The target is a DUF7660 family protein from Hyphomicrobiales.

Target sequence: MTADEVHDKEGFIRLLAQMREELRTGAKSWENTKLDDFFEAMSAWVNDWQWPVDTNPWTHAAKLMQAAANYE

Starting nanobody, numbered sequentially along the chain: QVQLVESGGGLVQAGDSLRVSCAGSGFRFRTYRMGWFRQAPGKEREFVASISRRGRARYADSVRGRFTISRDNAESMMYLQMNSLKPEDTAVYYCAAANGVGSGYDDPSAYDYWGQGTQVTVSS

Computed backbone of the complex, before any changes:
Amino acid sequence: MTADEVHDKEGFIRLLAQMREELRTGAKSWENTKLDDFFEAMSAWVNDWQWPVDTNPWTHAAKLMQAAANYE
Amino acid sequence: QVQLVESGGGLVQAGDSLRVSCAGSGFRFRTYRMGWFRQAPGKEREFVASISRRGRARYADSVRGRFTISRDNAESMMYLQMNSLKPEDTAVYYCAAANGVGSGYDDPSAYDYWGQGTQVTVSS
Repeated sequence: MTADEVHDKEGFIRLLAQMREELRTGAKSWENTKLDDFFEAMSAWVNDWQWPVDTNPWTHAAKLMQAAANYE
Repeated sequence: QVQLVESGGGLVQAGDSLRVSCAGSGFRFRTYRMGWFRQAPGKEREFVASISRRGRARYADSVRGRFTISRDNAESMMYLQMNSLKPEDTAVYYCAAANGVGSGYDDPSAYDYWGQGTQVTVSS
């Protein structure tokens, strides 16, 4: 599933489970696999990107998690 | 109206070099991970190279040491310098862009925007 498909609590929980499995198995090639890089990427992505005022908060949280893993 | 336009493909001989280019427009180029993928007839699209917004390059094993990806954020351009070309490199080469939220720099499903491709043909 992608972040754009996440619209509620249950979808977000599924996304986190998917991301955990990706990291555990190496099935997806992430840019950021160390925690300090993960947090730096979140900060950089939030700073670089603007969101519509009415963005679904679960979709926003999902995009933030995927950006943390991949925004290098 | 994001657009990615590849150029620089052509017919070359094995051992030759070729540089393909990708021009990006309609988005903030500097904040995107960019990638090159290729597809030969009858095969699945395969990862060639990616370059992060900060310049970290990643390569498929089959091209490592022969190909070099680069980007020019000021000109909104990405390049793939292909050296020591082999007939196995014959394919349509696609430029792709991801806004940084898709997992897997080598996974086509992680990329949001795609060009129409440029043909590279390497004769023996």

The structures described here, and every verdict on binding, are computed rather than measured.

Round 1 makes two swaps in the starting nanobody, our first template: R56K in CDR2 and G100F in CDR3. Arg56 forms salt bridges with the target's Glu31 and Glu72 and hydrogen-bonds to the Glu31 backbone, while Gly100 only grazes the helix around Ala67. Predicted affinity falls, and the model cannot place the variant reliably. Lysine keeps the charge but lacks arginine's broad hydrogen-bonding head, and phenylalanine adds considerable bulk, so either could be responsible.

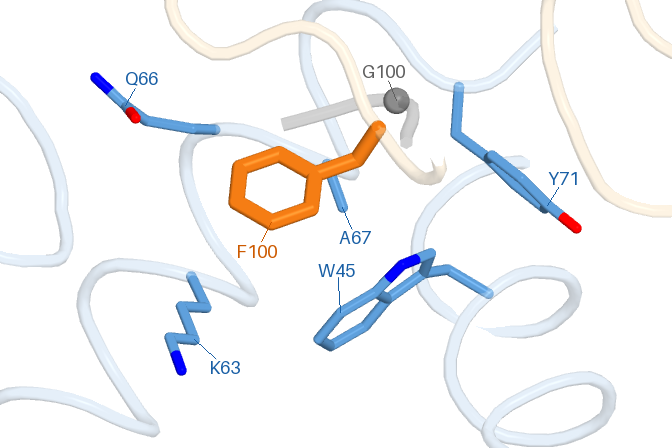
G100F beside target residues Trp45, Lys63, Gln66, Ala67 and Tyr71, with the old side chain gray, the new one orange and the target's residues blue. Here and below, any dashes link polar atoms that lie close in one sampled model; only those that persist from model to model count as bonds in the text.

Round 2 pairs R54Y in CDR2 with S103T in CDR3. Arg54 makes a salt bridge with the target's Glu40 and rests on Glu72, and Ser103 hydrogen-bonds to its Glu22 and Asn70. The pair is computed to be unfavorable, with no clear binding mode. Tyrosine cannot replace the positive charge, and threonine's extra methyl may crowd a polar spot.

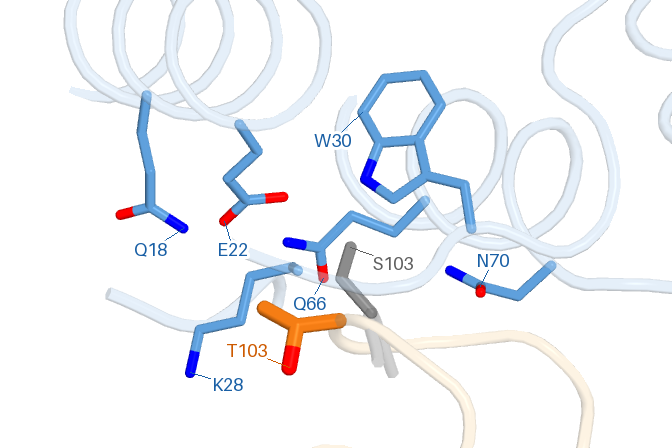
S103T with the target's Glu22, Lys28, Trp30 and Asn70.

Round 3 tries G100F alone, replacing the glycine that skims the target's Gln66, Ala67, Asn70 and Tyr71. Computed binding goes down, and the docking is again uncertain. The ring is thus a liability by itself in the starting design, so round 1 says little about Lys56.

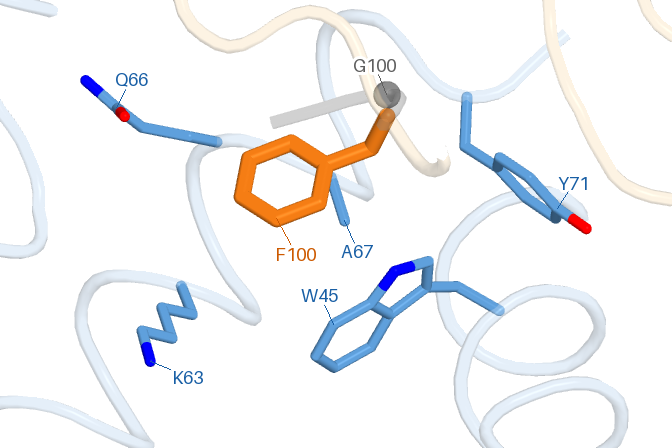
G100F near the target's Trp45, Ala67 and Tyr71.

Round 4 combines G100F with T31L in CDR1, where Thr31 lies against the target's Trp49. Predicted affinity rises, and this becomes the template. Leu31 touches the target's Asp48 as well as Trp49, and Phe100 settles against Trp45 and Trp49, although neighboring Val101 loses its hold on Trp45 and Ala67. Only the leucine separates this design from round 3. Its larger nonpolar surface may help seat the nanobody in a way that accommodates the ring.

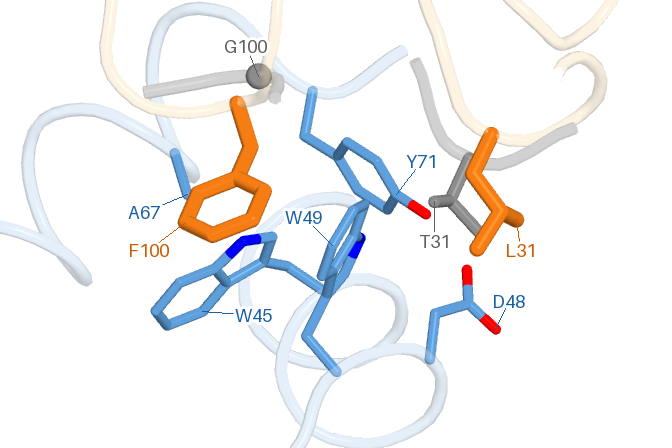
G100F and T31L with the target's Trp45, Asp48, Trp49, Ala67 and Tyr71.

Round 5 introduces G104P and Y105R in CDR3. Gly104 lightly brushes the target, while Tyr105 lies along the target's Ser29, Trp30 and Glu31, with a backbone-to-backbone hydrogen bond to Ser29. The swaps are predicted to diminish binding sharply, and no dependable complex emerges. Proline may force an unsuitable bend in the loop, and arginine gives up the aromatic face.

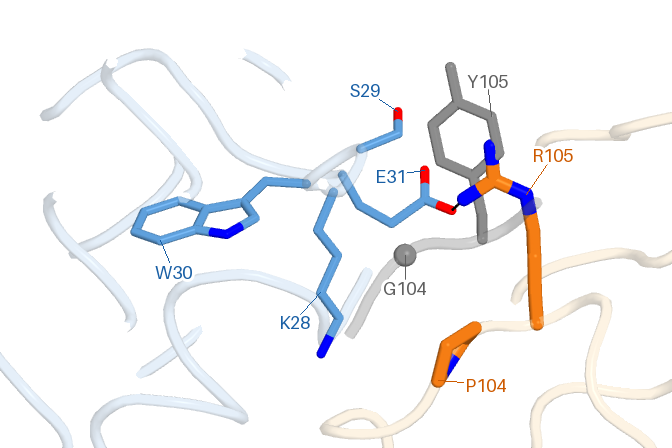
Y105R and G104P beside the target loop from Lys28 to Glu31.

Round 6 tests R56Y, at the arginine that links the target's Glu31 and Glu72. Computed binding drops steeply, leaving the nanobody's position unresolved. With just one swap, the cause is easier to assign. A neutral ring makes no salt bridges, and this acidic patch probably needs a long, positively charged partner.

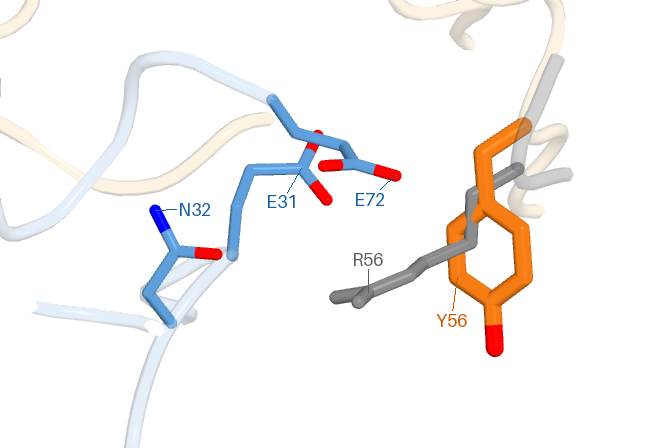
R56Y with the target's Glu31, Asn32 and Glu72.

In round 7 the swaps are R28Y in CDR1 and D107E in CDR3. Arg28 hydrogen-bonds to the backbone of the target's Asp48 and leans on Trp49, and Asp107 forms a salt bridge with the target's Lys28. Together they are predicted to destabilize the complex severely, and no trustworthy structure results. Tyrosine may miss the backbone bond, or the longer glutamate may misplace its charge.

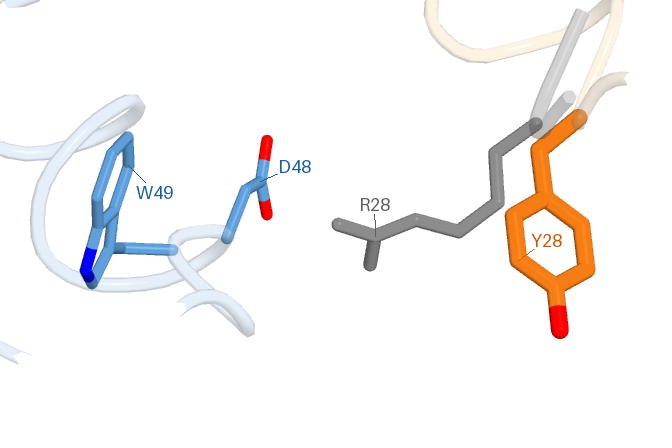
R28Y next to the target's Asp48 and Trp49.

Round 8 trims the nanobody with Y32F in CDR1 and S103G. Tyr32 sits against the target's Trp49, while Ser103 in this template only brushes Asn70 and nearby residues. Predicted affinity falls. Phe32 has no consistent contact with the target, and Gly103 hardly reaches Asn70. Val101 regains the target's Ala67, but Arg54 loses a backbone hydrogen bond to Glu72. Each swap removes a hydroxyl, which may have helped position its loop.

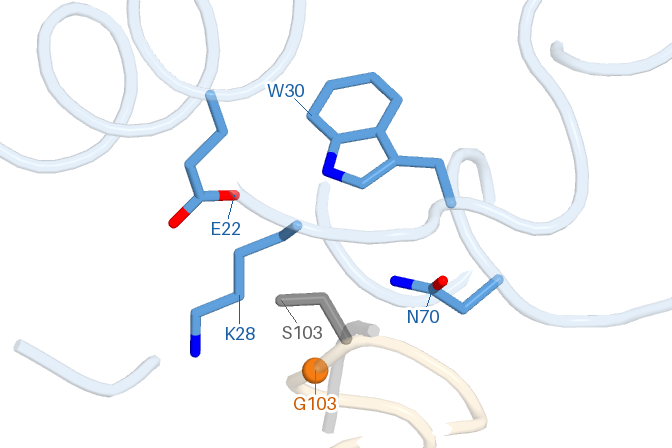
S103G among the target's Glu22, Lys28, Trp30 and Asn70.

Round 9 makes the single swap Y105W, at the ring lying along the target's Ser29, Trp30 and Glu31. It is predicted to boost binding and joins the template. Trp105 keeps the tyrosine's contacts and adds a hydrogen bond to the backbone of the target's Trp30. Nearby, Gly104 recovers a backbone bond to Ser29, and Phe100 picks up Ala67. The broader ring, with its NH donor, seems to fit this target loop more closely.

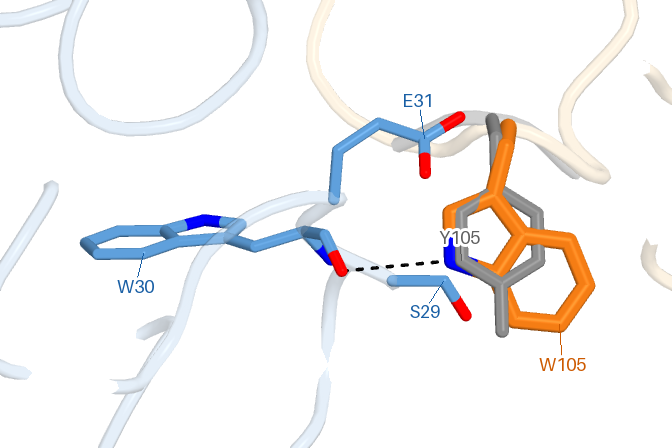
Y105W alongside the target's Ser29, Trp30 and Glu31.

Round 10 brings R58W in CDR2 and F100L. Arg58 forms a salt bridge with the target's Glu31, and Phe100 now nestles among its Trp45, Trp51, Lys63, Ala67 and Tyr71. The combination is computed to be strongly unfavorable, and the model finds no convincing arrangement. Losing the charge pair is a plausible cause, though leucine may also fit poorly where the flat ring sat.

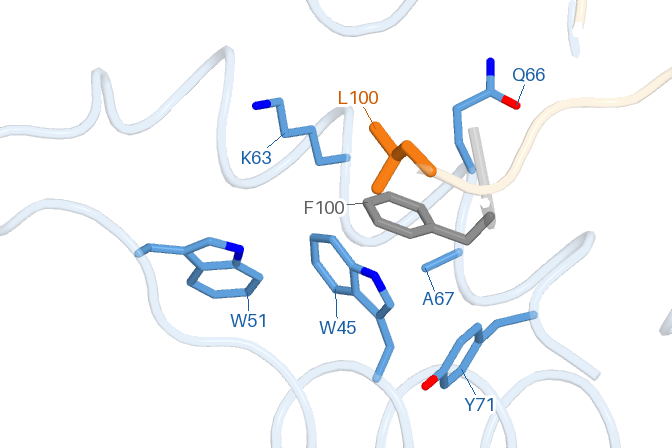
F100L with the target's Trp45, Trp51, Lys63, Ala67 and Tyr71.

Round 11 applies F100G and V101Y, removing that same ring and replacing a valine that scarcely reaches the target's Ala3 and Gln66. Computed binding goes up, making this the new template. Gly100 makes only glancing contact, but Tyr101 spreads over the target's Ala3, Asp4, Lys63, Gln66 and Ala67 and hydrogen-bonds to Asp4. Gly104 trades its bond with Ser29 for one with the target's Asn70. Tyrosine offers both a packing surface and a polar tip, and glycine may give it room, but their separate shares are unknown.

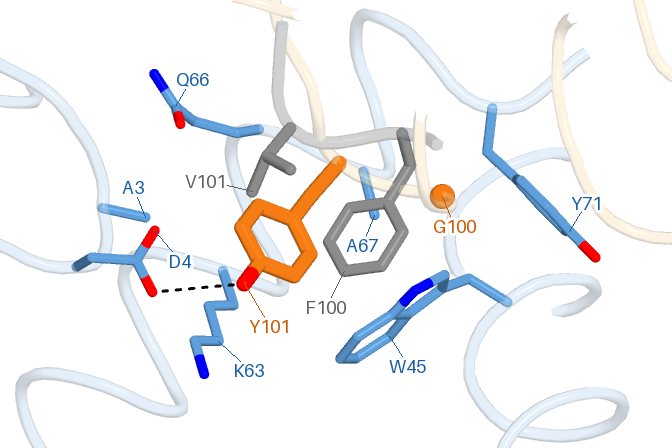
F100G and V101Y with the target's Ala3, Asp4, Trp45, Lys63, Gln66 and Ala67.

Round 12 tries Y32V with S103G. Tyr32 still rests on the target's Trp49, and Ser103 now hydrogen-bonds to its Asn70. Predicted affinity falls a long way, and the binding mode becomes uncertain. Valine is probably too short to stand in for the ring, and glycine has no hydroxyl to offer. As in round 8, the two positions change together, so neither can be singled out.

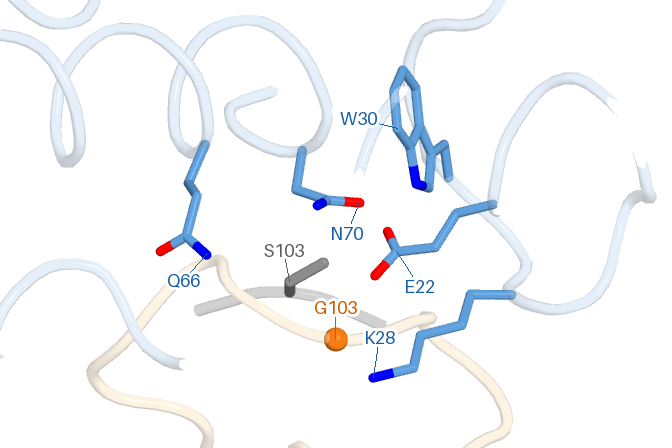
S103G near the target's Glu22, Trp30, Gln66 and Asn70.

Round 13 tests R33P in CDR1, where the arginine has only marginal contact with the target's Glu31 and Asn70. The swap is predicted to destabilize the complex greatly, with no reliable placement. Such light contacts do not explain the loss. Proline may distort the nanobody's backbone, or the positive charge may matter near the acidic patch.

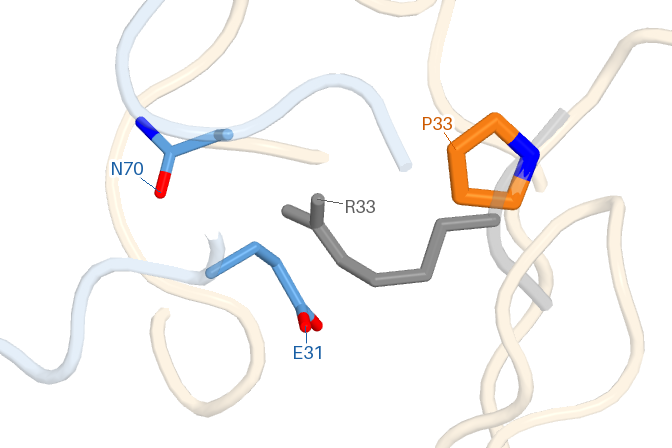
R33P with the target's Glu31 and Asn70.

Round 14 alters CDR3 through G104P and D106F. The Gly104 backbone hydrogen-bonds to the target's Asn70, and Asp106 to its Ser29. Computed binding goes far down, and the model settles on no clear orientation. Proline restricts the backbone and has no NH to donate, while phenylalanine cannot reproduce aspartate's hydrogen bond. Either could unsettle the loop.

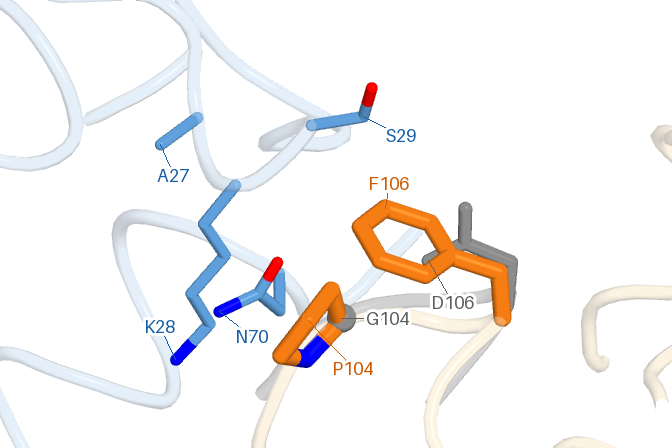
G104P and D106F beside the target's Lys28, Ser29 and Asn70.

Round 15 replaces two serines, with S52L in CDR2 and S103V. Ser52 touches and hydrogen-bonds to the target's Glu72, and Ser103 bonds to its Asn70. The result is computed to be highly unfavorable, without a credible docked structure. Both swaps put a larger, nonpolar group against a polar partner, which likely costs hydrogen bonds and adds crowding.

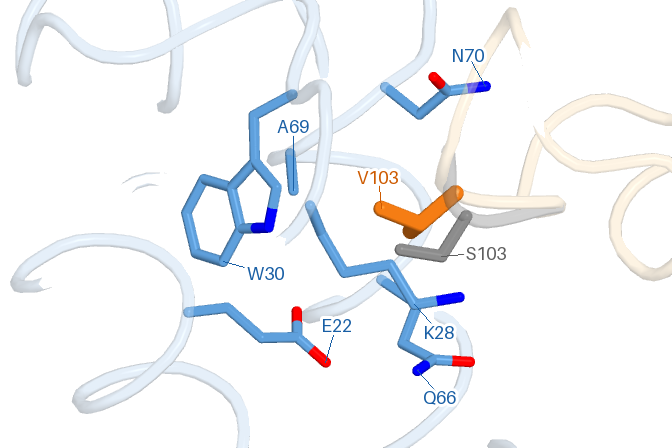
S103V with the target's Glu22, Trp30, Gln66 and Asn70.

Round 16 combines R28Y and G104W. Arg28 bonds to the backbone of the target's Asp48, and the Gly104 backbone to its Asn70. Predicted affinity falls sharply. Tyr28 lies against the target's Trp51, and Trp104 touches its Lys28 and Glu22, hydrogen-bonding to the latter. Arg33 gains a salt bridge to the target's Glu31, and Asn99 meets Trp49. However, both original bonds disappear, as do the bond from Ser103 to Asn70 and polar links from Arg53 and Arg54 to Glu72. The rings appear to shift the nanobody, and the new contacts do not seem to compensate.

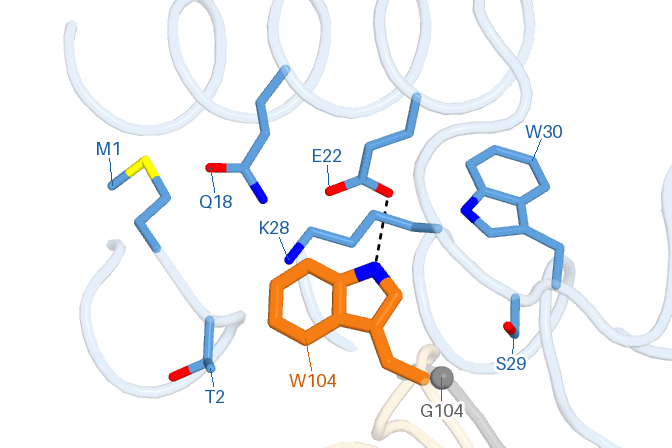
G104W with the target's Gln18, Glu22, Lys28 and Trp30.

The best design overall is the template from round 11, which carries T31L, V101Y and Y105W, with position 100 back to glycine. Its predicted binding is much stronger than the starting nanobody's, and the modelled interface is moderately confident.

Final sequence: QVQLVESGGGLVQAGDSLRVSCAGSGFRFRLYRMGWFRQAPGKEREFVASISRRGRARYADSVRGRFTISRDNAESMMYLQMNSLKPEDTAVYYCAAANGYGSGWDDPSAYDYWGQGTQVTVSS

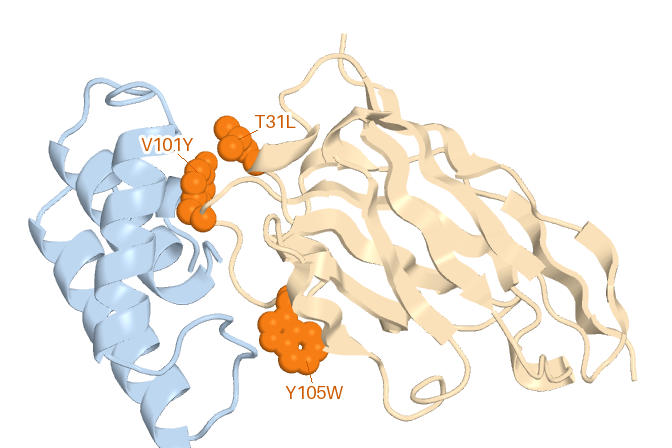
The final complex, with the target pale blue, the nanobody pale orange, and the side chains changed by T31L, V101Y and Y105W as orange spheres.

For this target, the predictions favor a positively charged CDR2. The nanobody's Arg53, Arg54, Arg56 and Arg58 together meet the target's Glu31, Glu40, Asp48 and Glu72, with the clearest evidence for Arg56. In CDR1, they favor Leu31 and Tyr32 against the target's Trp49, with Arg28 reaching the Asp48 backbone.

In CDR3, they favor large aromatics that can also hydrogen-bond: Tyr101, beside Gly100, against the target's Asp4 and its helix from Lys63 to Ala67, and Trp105 along the loop from Ser29 to Glu31. The nanobody's Ser52, Ser103, Gly104, Asp106 and Asp107 supply close polar contacts and look best left as they are, though they were only changed in paired swaps.

The predictions argue against trading interface arginines for rings, placing proline at nanobody position 33 or 104, and replacing small polar residues with greasy ones. Bulk at position 100 depends on its surroundings, and the best design does without it.